Target, a glycosyltransferase from Segatella copri (possibly one domain of it): MEKKKEEVTELTDYKWFCFNGEPFMMYVSHDNAEHATTDFFDMNYNRLPLRMKDPNSDNPPAKPKEFEEMREYAKVLSRHIPFLRVDFYVISHKVYFGELTFFHNAGFCKVKPDKWNIKLGKLVKL
Starting binder, a nanobody of 118 residues: QVQLVESGGGLVQPGGSLRLSCVDSRSTSYSLLSNWYRQAPGKERELVAALFGDVRTNYADSVKGRFTISRDNAKNTVYLQMRDLKPEDTAVYYCNLIEDPDDRESPWGQGTQVTVSS

In silico complex, binder last:
């Protein structure tokens, strides 16, 4: 008996742009068979009129249940960092930290959780 | 081939104004993220202004209220309008234009020197 799984346990990658403790935009990309799409959202989950190389989707993704959870993490992680992108993955309704991208000097500096200490993200919340 | 060319720098008196330009020869579409940085002698390069599409701007505290970043998409040109210039604004200014933040190939241009002399 063969189970044609549904396939795909897709990892949804949510990327959050932040200025010094203020998340202001999130984007998400999908790679759908023949082409990829990217959509950008404000903090009220309204789609923004922005594009990268990939077009916006005809069917933009729904707001994830974890949106506010990710927003809170992004606030803490970006505190005292002038310009940061925070990447999260959502798998089975759990949020995982993916990557930090810093824009404050000479280009991109990326930090990943499995080999990297995120002490730069150890921010004073209180 | 990416080619960023900064221009508009020069020698100016305190209180003066300059408008810097950054021309992007890469693509006919606009960048998602446009940044200006500066580097004074002996110091690290620091972010001065950021422009995210038509959505959001951000400025370093030291230039807030005096500098304005903008973009003319038809010319693929990013501007930094600097007013009320001070000696501490003396630096080489660099732009950085990003179409995709996951792309690590964003080379720097030569920069443009701004000198504010009292």
């Amino acid at each position: 008996m063969e189970k044609k799984k549904e396939e795909v346990t897709e990892l949804t990658d949510y990327k959050w742009f932040c200025f010094n403790g203020e998340p202001f935009m999130m984007y998400v990309s999908h790679d759908n068979a023949e082409h990829a799409t990217t959509d950008f959202f404000d903090m009220n989950y309204n789609r923004l009129p922005l594009r990268m190389k990939d077009p916006n989707s005809d069917n933009p993704p729904a707001k994830p249940k974890e949106f506010e959870e990710m927003r809170e993490y992004a606030k803490v992680l970006s505190r005292h960092i002038p310009f940061l992108r925070v990447d999260f993955y959502v798998i089975s309704h759990k949020v995982y930290f993916g990557e930090l991208t810093f824009f404050h000097n000479a280009g991109f500096c990326k930090v990943k959780p499995d080999k990297w200490n995120i002490k730069l993200g150890k921010l004073v919340k209180l | 081939q990416v080619q960023l060319v900064e221009s508009g720098g020069g020698l100016v008196q305190p209180g003066g104004s300059l408008r810097l330009s950054c021309v992007d020869s890469r693509s006919t579409s606009y960048s998602l993220l446009s940044n200006w940085y500066r580097q004074a002698p002996g110091k690290e390069r620091e972010l001065v202004a950021a422009l995210f599409g038509d959505v959001r701007t951000n400025y370093a505290d030291s230039v807030k209220g005096r500098f304005t970043i903008s973009r003319d998409n038809a010319k693929n040109t990013v501007y930094l309008q600097m007013r009320d210039l001070k000696p501490e604004d003396t630096a080489v200014y660099y732009c950085n234009l990003i179409e995709d933040p996951d792309d690590r190939e964003s080379p720097w241009g030569q920069g443009t020197q701004v000198t504010v002399s009292s």

Residues are numbered sequentially along each chain as shown. The structures and outcomes below all come from computation; no experiment has checked any of them.

The site on the target is largely greasy and aromatic. Strand residues Phe17, Phe19, Phe24 and Met25 lie alongside loop residues Leu48, Leu50, Met52, Phe83, Phe103 and Phe108. Charges are scattered around them: Lys15, Glu22, Arg85, Asp87 and Lys110. The starting nanobody meets this surface with all three CDRs and part of its framework. Its Phe52, in CDR2, reaches the target's Phe17, Phe24, Met25, Leu50 and Phe83, while its Asp102, in CDR3, forms a salt bridge with the target's Arg85. This design is the first template. A mutant that improves on the template replaces it; otherwise the template stays.

Problem. A mutant carries two substitutions, Arg56Leu in CDR2 and Glu105Pro in CDR3. In the template, Arg56 lies against the target's Phe19 and Phe24 and forms a salt bridge with its Glu22; Glu105 has no steady contact. What does exchanging two charged side chains for uncharged ones do?

Solution. The pair is favored by the calculation, and this mutant becomes the template. Leu56 now contacts the target's Phe24 and Leu48, and Pro105 rests on its Phe108. Greasy contact probably repays the lost salt bridge, though the two substitutions are not separated.

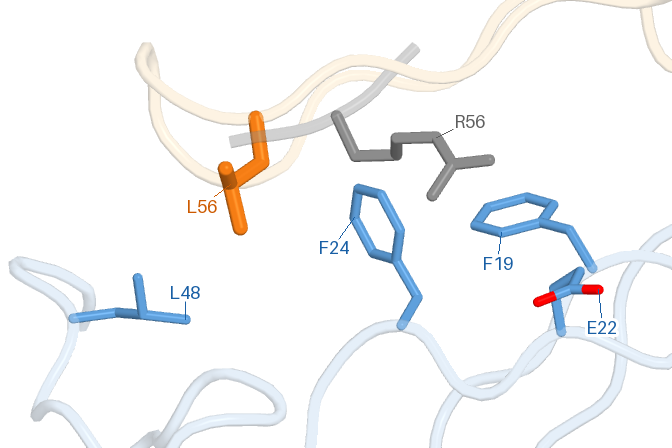
Close-up of Arg56Leu, with the old side chain in gray, the new one in orange, and the target's Phe19, Glu22, Phe24 and Leu48 in blue. Dashes in these pictures mark polar contacts in a single prediction; the discussion ignores those that don't recur across predictions.

Problem. Four substitutions arrive together: Leu33Gly in CDR1, Gly53Pro in CDR2, and Ile98Leu and Asp100Thr in CDR3. Leu33 contacts the target's Phe83, Ile98 its Phe103 and Asp100 its Met52, while Gly53 only grazes Leu50. Can the interface absorb all four?

Solution. Predicted binding is far weaker, so the template stays. Leu98 gains contact with the target's Phe83 and Phe108, but Gly33 touches nothing and Thr100 hardly reaches Met52. Binder Asp102 also loses its salt bridge with target Arg85. Glycine has no side chain to cover Phe83, a likely part of the cost, but the set cannot be untangled.

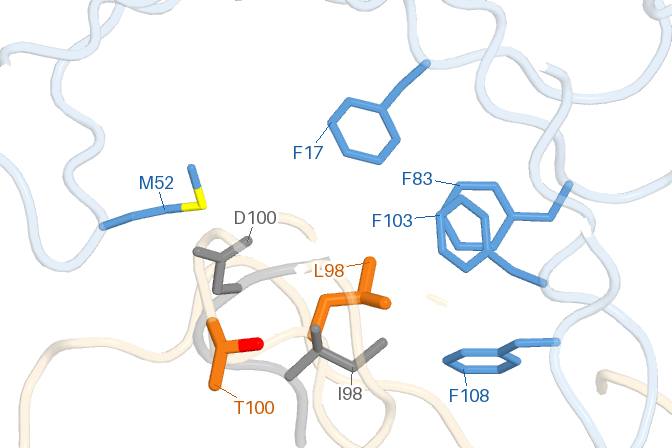
Close-up of Ile98Leu and Asp100Thr, with the target's Phe17, Met52, Phe83, Phe103 and Phe108.

Problem. The next mutant combines Phe52Tyr, Leu56Arg and Asn58Asp in CDR2 with Pro105Asp in CDR3. In the template, Phe52 reaches the target's Phe17, Phe19, Phe24, Met25, Leu50 and Phe83; Leu56 touches Phe24 and Leu48, Asn58 touches Phe19, and Pro105 touches Phe108. How does this more polar set fare?

Solution. It is strongly disfavored by the calculation, and the template is kept. The model finds no dependable placement for this mutant, so its new contacts cannot be read. Bringing three charged side chains to a greasy surface is a plausible cause, but no single substitution can be blamed.

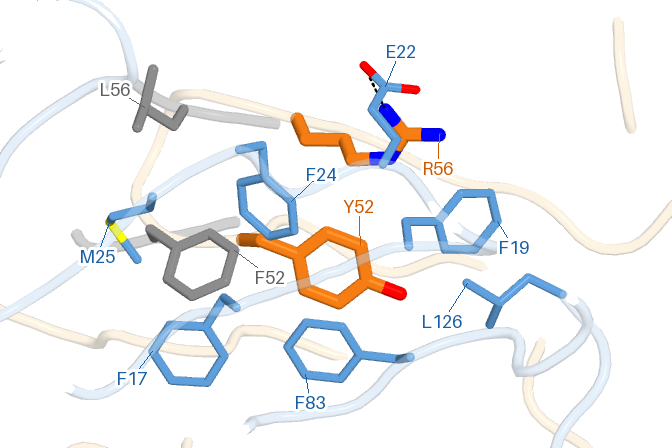
Close-up of Phe52Tyr and Leu56Arg, with the target's Phe17, Phe19, Phe24, Met25 and Phe83 among the residues drawn.

Problem. A single substitution, Asn58His, changes a CDR2 residue that lies against the target's Phe19. Does a ring serve better here than a small amide?

Solution. The modelled interaction gets stronger, and His58 enters the template. It touches the same target residue, Phe19, so the contacts themselves do not explain the gain. An aromatic ring of moderate size may simply suit Phe19 better.

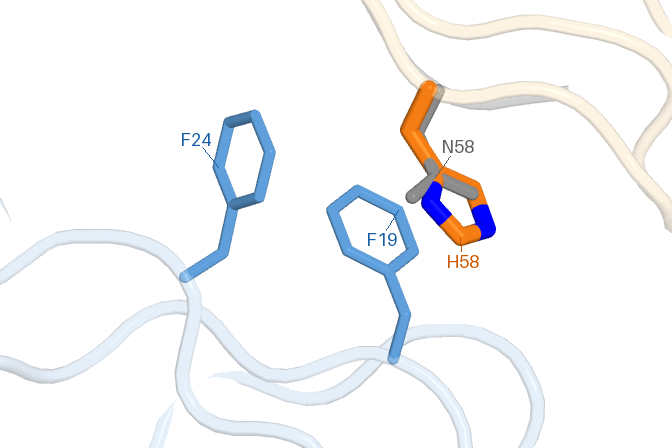
Close-up of Asn58His, with the target's Phe19 and Phe24.

Problem. Leu33Thr in CDR1 is paired with Ala50Pro in CDR2. Leu33 covers the target's Phe83, and Ala50 sits on its Phe19. What follows when one side chain becomes polar and the other a stiff ring?

Solution. The calculation disfavors this mutant by a large margin; the template is unchanged. Pro50 touches both Phe19 and Phe83 of the target, and binder His58 gains a hydrogen bond to target Glu22 and contact with Phe24. Thr33, however, has no steady contact. Losing a greasy side chain beside Phe83 may outweigh the gains, but the proline could equally be at fault.

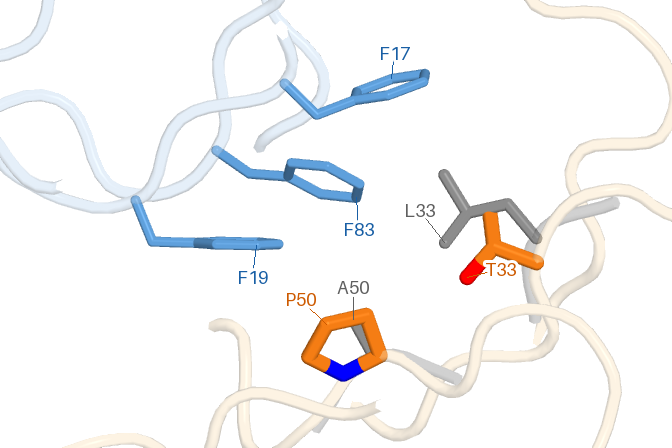
Close-up of Ala50Pro and Leu33Thr, with the target's Phe17, Phe19 and Phe83.

Problem. Arg104Pro replaces a long, charged CDR3 side chain that only skims the target's Phe108. Is the arginine needed?

Solution. Predicted binding is about the same, and the template does not change. Pro104 also does no more than skim Phe108. A side chain with so little contact probably has little to lose.

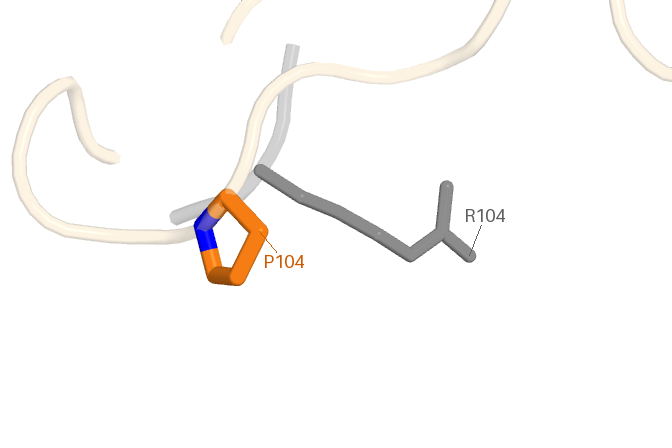
Close-up of Arg104Pro, where no target residue is close enough to be drawn.

Problem. Two greasy residues are exchanged for close relatives: Leu33Ile in CDR1 and Ile98Val in CDR3. Leu33 contacts the target's Phe83; Ile98 contacts Phe103 and Phe108. Does the precise shape matter?

Solution. The calculation sees next to no difference, so the template remains. Ile33 reaches the target's Phe17 as well as Phe83, and binder Pro101 also gains Phe17, while the shorter Val98 keeps Phe108 but loses Phe103. The greasy character survives at both positions, which probably accounts for the level result.

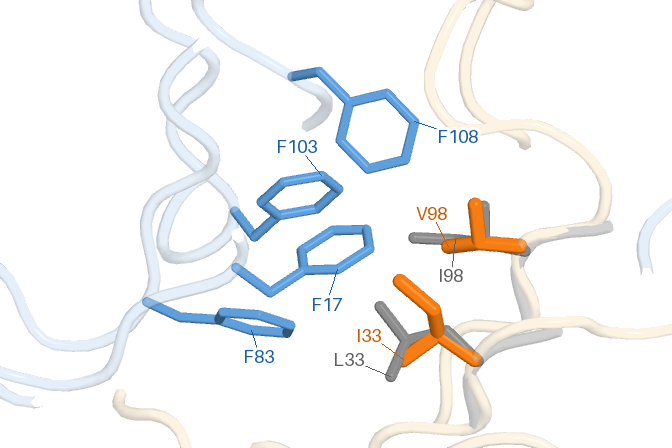
Close-up of Leu33Ile and Ile98Val, with the target's Phe17, Phe83, Phe103 and Phe108.

Problem. Now Leu33Ile is made alone, again starting from a leucine that rests on the target's Phe83. What does it do without its partner?

Solution. The modelled interaction is essentially unchanged, and the template stays. Ile33 again touches the target's Phe17 and Phe83, and binder Pro101 again gains Phe17. Leucine and isoleucine are equally greasy and alike in size, so they are probably interchangeable here.

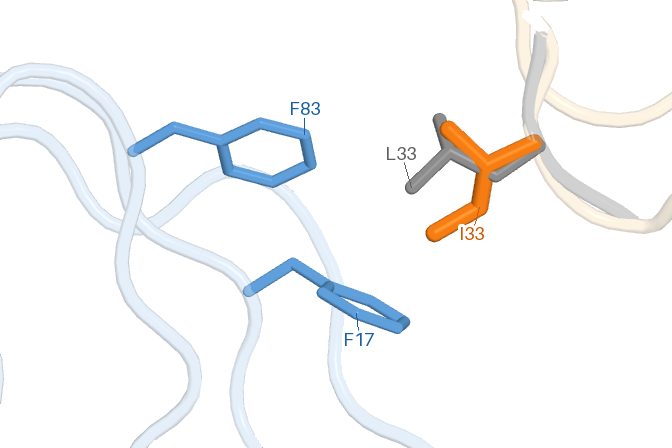
Close-up of Leu33Ile, with the target's Phe17 and Phe83.

Problem. In CDR3, Pro101Ile and Asp103Asn are made together. Pro101 contacts the target's Phe103; Asp103 just brushes its Phe108. Will a larger greasy side chain and a neutral amide help?

Solution. Predicted binding is much weaker, and the template is retained. Yet Ile101 touches more of the target than proline does: Phe17, Arg85, Phe103 and Phe108. Asn103 still just brushes Phe108. The contacts do not explain the loss; giving up proline's stiffness is one possibility, but Asp103Asn is not ruled out.

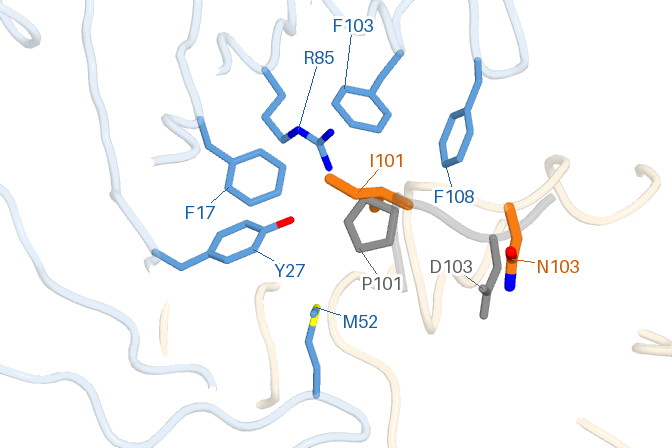
Close-up of Pro101Ile and Asp103Asn, with the target's Phe17, Met52, Arg85, Phe103 and Phe108 among the residues drawn.

Problem. This mutant has Asn35Phe in CDR1 and Gly53Leu, Leu56Met and Thr57Phe in CDR2. Leu56 contacts the target's Phe24 and Leu48, while Asn35, Gly53 and Thr57 make only marginal contact with Phe83, Leu50 and Phe24, respectively. Does more greasy bulk mean a better fit?

Solution. Not in the model: the mutant is heavily disfavored, and the template holds. Phe35 gains the target's Phe83 and Phe103, and Leu53 gains Leu50. But Met56 loses Leu48, Phe57 finds no steady partner, and two unaltered binder residues lose ground: Leu47 leaves Phe83, and Phe52 leaves Phe19 and Phe83. The added bulk may disturb the fit around Phe52, though which substitution does so is unknown.

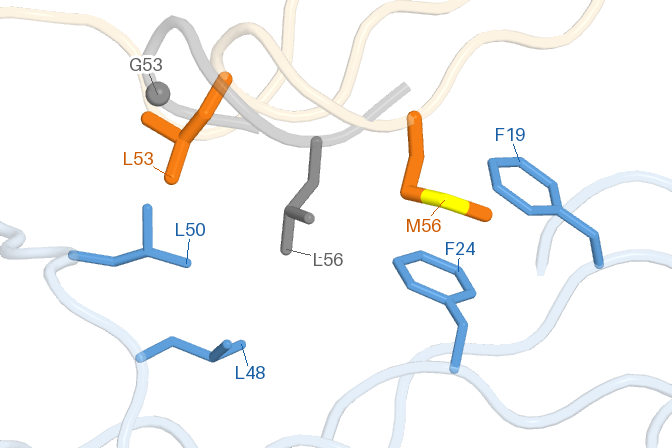
Close-up of Leu56Met and Gly53Leu, with the target's Phe19, Phe24, Leu48 and Leu50.

Problem. Leu33Tyr in CDR1 is combined with Pro105Asp in CDR3. Leu33 covers the target's Phe83, and Pro105 lies against its Phe108. Can a larger aromatic and an acid take over these roles?

Solution. The modelled interaction gets far weaker, leaving the template as it is. Tyr33 contacts the target's Phe17 instead of Phe83, Asp105 has no steady contact, and binder Phe52 loses Leu50. A charged aspartate is a poor match for greasy Phe108, but the tyrosine may share the cost.

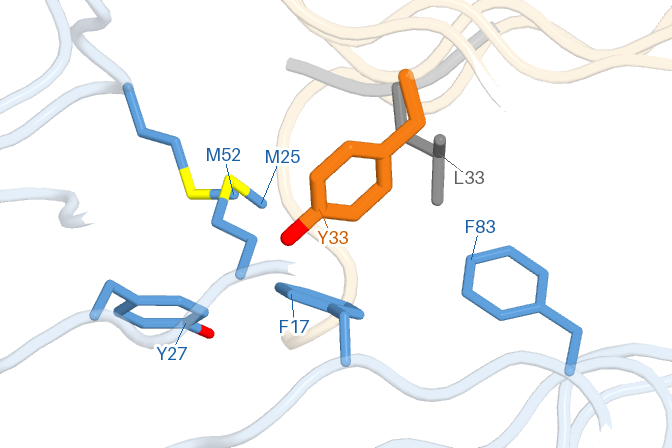
Close-up of Leu33Tyr, with the target's Phe17, Met25, Tyr27, Met52 and Phe83.

Problem. Two neighboring CDR2 positions take charged side chains: Leu56Lys and His58Asp. Leu56 touches the target's Phe24 and Leu48, and His58 its Phe19. Is contact alone enough to hold this patch?

Solution. Apparently not, since the calculation strongly disfavors the mutant, and the template survives. Lys56 contacts the target's Phe19 and Phe24, and Asp58 keeps Phe19, but binder Tyr37 loses its hydrogen bond to the backbone of target Phe103. Charged groups probably sit poorly against these phenylalanines, although the two substitutions are not told apart.

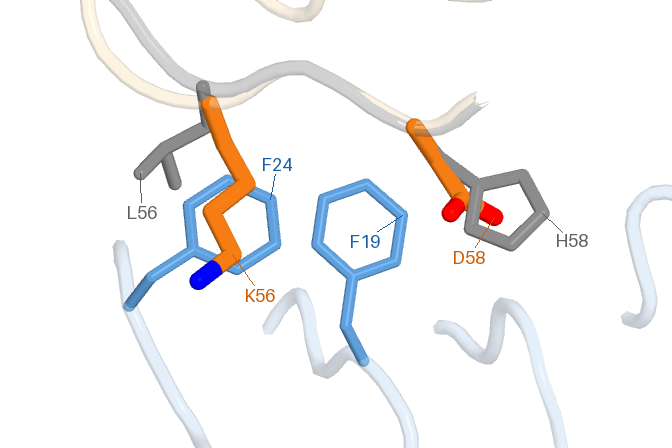
Close-up of Leu56Lys and His58Asp, with the old binder laid onto the new pose and the target's Phe19 and Phe24 shown.

Problem. His58Trp enlarges the ring facing the target's Phe19, while Glu99Val removes a CDR3 charge that hardly meets Met52. Is a bigger aromatic better still?

Solution. Predicted binding drops sharply, and the template keeps His58 and Glu99. Trp58 looks well placed, touching the target's Phe19 and Phe24 and hydrogen bonding to Glu22, and Val99 is as marginal as its predecessor. Elsewhere, binder Phe52 loses target Phe83 and Leu56 loses Leu48. Tryptophan's size may push these neighbors aside, but the role of Glu99Val remains open.

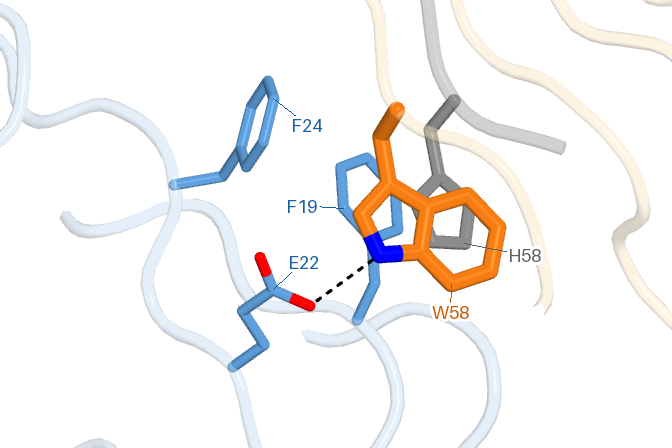
Close-up of His58Trp, with the target's Phe19, Glu22 and Phe24.

Problem. Asp103Pro acts alone on a CDR3 residue that merely grazes the target's Phe108. Can such a lightly engaged position accept a proline?

Solution. The model says no, by a wide margin, and the template is unaltered. Pro103 itself only grazes the target's Arg85, Phe103 and Lys110. Nearby, binder Pro101 swaps Phe103 for Met52, and Asp102 loses its salt bridge with Arg85. The stiff proline probably reshapes the loop, upsetting its neighbors.

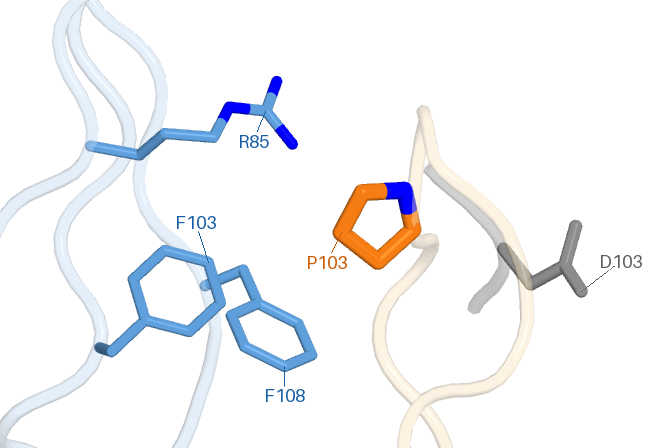
Close-up of Asp103Pro, with the target's Arg85, Phe103 and Phe108.

Problem. Phe52Tyr is now tested by itself. Phe52 is the CDR2 residue in contact with the target's Phe17, Phe19, Phe24, Met25, Leu50 and Phe83. What does one added hydroxyl do?

Solution. It makes predicted binding far weaker, so the template keeps phenylalanine. Tyr52 retains the target's Phe17, Phe24 and Met25 but loses Phe19, Leu50 and Phe83. Binder Leu32 also loses Phe40 and Met52, and Tyr37 its hydrogen bond to the backbone of Phe103. A polar hydroxyl is probably unwelcome in such greasy surroundings.

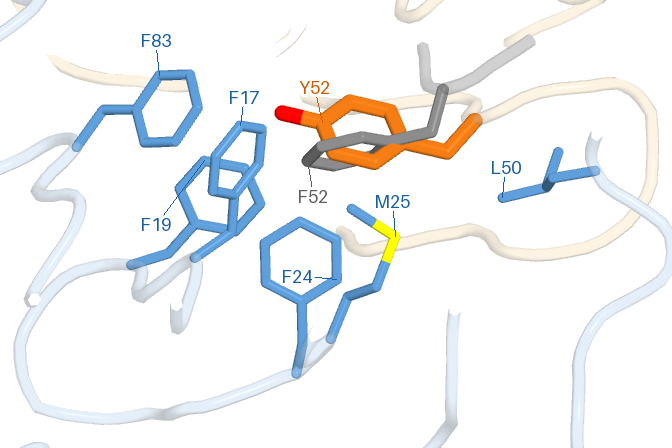
Close-up of Phe52Tyr, with the target's Phe17, Phe19, Phe24, Met25, Leu50 and Phe83.

Problem. Four substitutions come together: Ser29Phe and Ser31Pro in CDR1, and Ala50Val and Asp54Asn in CDR2. Only Ala50 has a steady contact, with the target's Phe19. What can the set add?

Solution. The calculation favors this mutant, which becomes the template. Phe29 now meets the target's Met52 and Lys53, and Val50 touches Phe83 as well as Phe19. Binder Leu33 gains Phe17, and Glu44 gains a hydrogen bond to Asn105. Pro31 and Asn54 remain without steady contacts. Extra greasy coverage is the likely reason, but the four are never tested apart.

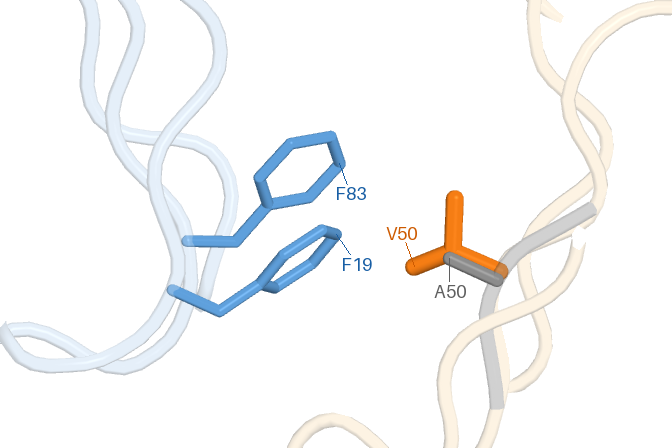
Close-up of Ala50Val, with the target's Phe19 and Phe83.

Problem. A mutant joins Phe29Leu in CDR1, Phe52Glu in CDR2, and Ile98Arg and Pro105Ser in CDR3. Phe29 contacts the target's Met52 and Lys53; Phe52 contacts Phe17, Phe19, Phe24, Met25, Leu50 and Phe83; Ile98 contacts Phe103 and Phe108; Pro105 contacts Phe108. How much does this chemistry matter?

Solution. A great deal, by the model's reckoning: the mutant is strongly disfavored, and the template stands. No reliable arrangement of the complex emerges, so no replacement contacts can be described. Placing a charged glutamate among greasy residues is a likely contributor, though the other three changes may matter too.

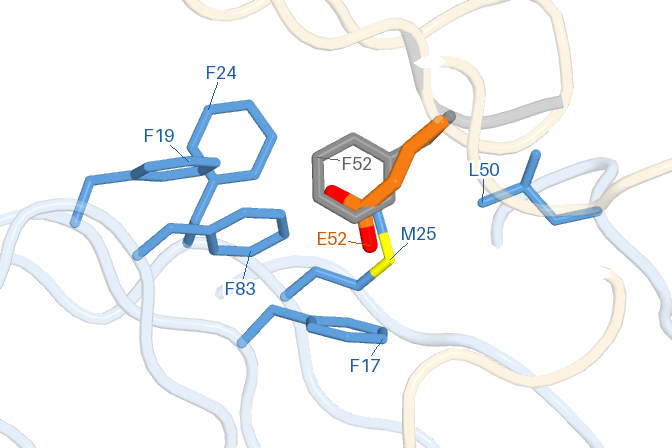
Close-up of Phe52Glu, with the variant laid onto the earlier design's pose and the target's Phe17, Phe19, Phe24, Met25, Leu50 and Phe83 shown.

Problem. Leu32Asp in CDR1 joins Ile98Val, Pro101Tyr and Asp102Gln in CDR3. Leu32 touches the target's Phe17, Phe40 and Met52, and Ile98 its Phe103 and Phe108. Pro101 touches Phe17 and Phe103, and its backbone hydrogen bonds to Lys110. Asp102 forms salt bridges with Lys15, Arg85 and Lys110, despite having acidic Asp87 and Glu99 nearby. Can new polar contacts compensate?

Solution. Predicted binding is far weaker, and the template is not replaced. Asp32 keeps the target's Met52 and hydrogen bonds to the backbone of Lys53, and Tyr101 hydrogen bonds to Ser29. Val98 has no steady contact, and Gln102 hardly meets Lys110. Neutral glutamine cannot form the salt bridges aspartate made, a probable part of the loss within an inseparable set.

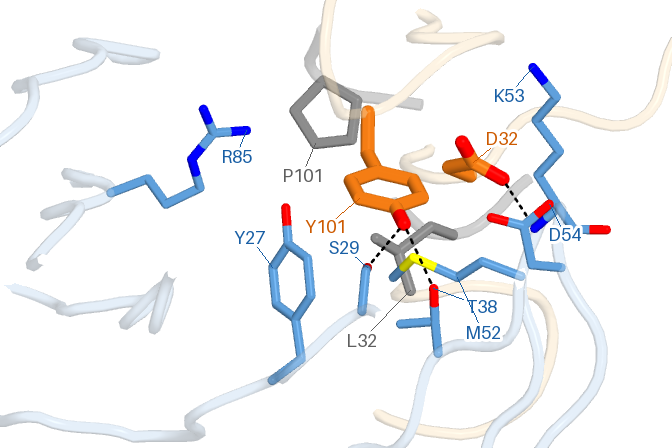
Close-up of Pro101Tyr and Leu32Asp, with the target's Ser29, Met52, Lys53 and Arg85 among the residues drawn.

The last template is the best design overall, and its predicted binding is far stronger than the starting design's. It carries Ser29Phe, Ser31Pro, Ala50Val, Asp54Asn, Arg56Leu, Asn58His and Glu105Pro.

Final design: QVQLVESGGGLVQPGGSLRLSCVDSRSTFYPLLSNWYRQAPGKERELVAVLFGNVLTHYADSVKGRFTISRDNAKNTVYLQMRDLKPEDTAVYYCNLIEDPDDRPSPWGQGTQVTVSS

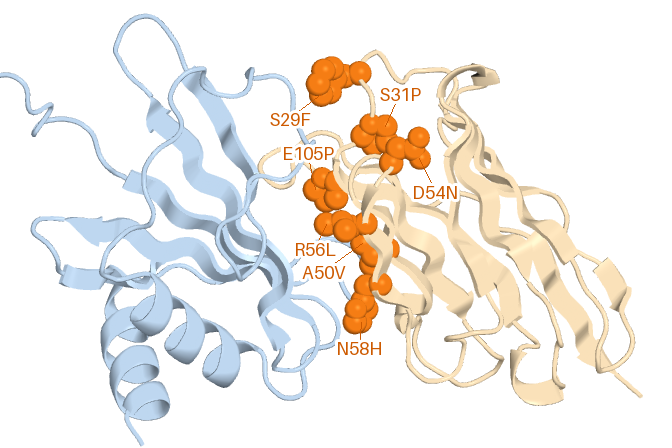
The whole final complex, with the target in pale blue, the binder in pale orange, and the side chains that differ from the start as orange spheres.

What does this target want from a binder? The predictions favor a greasy core with a few well-placed polar contacts. Position 52 gives the clearest lesson: keep phenylalanine, since even tyrosine alone is costly. Position 33 accepts leucine or isoleucine; glycine, threonine and tyrosine appear only in disfavored combinations. At 58, histidine improves on asparagine by itself, while aspartate and tryptophan fare badly in company.

Other preferences are less certain because substitutions came together. Leucine at 56, proline at 105, and phenylalanine at 29 with valine at 50 all arrive in favored sets. In CDR3, the predictions favor keeping Pro101 and Asp102, the latter facing the target's Lys15, Arg85 and Lys110. Ile98 seems to tolerate valine when paired with Leu33Ile, but Val98 also occurs in a disfavored set.

Avoid placing charge against the target's phenylalanines, and avoid proline at 103, which is costly on its own. Position 104, by contrast, appears free to vary, at least to proline. Above all, do not simply count contacts: several mutants gain them and still fare far worse in the model.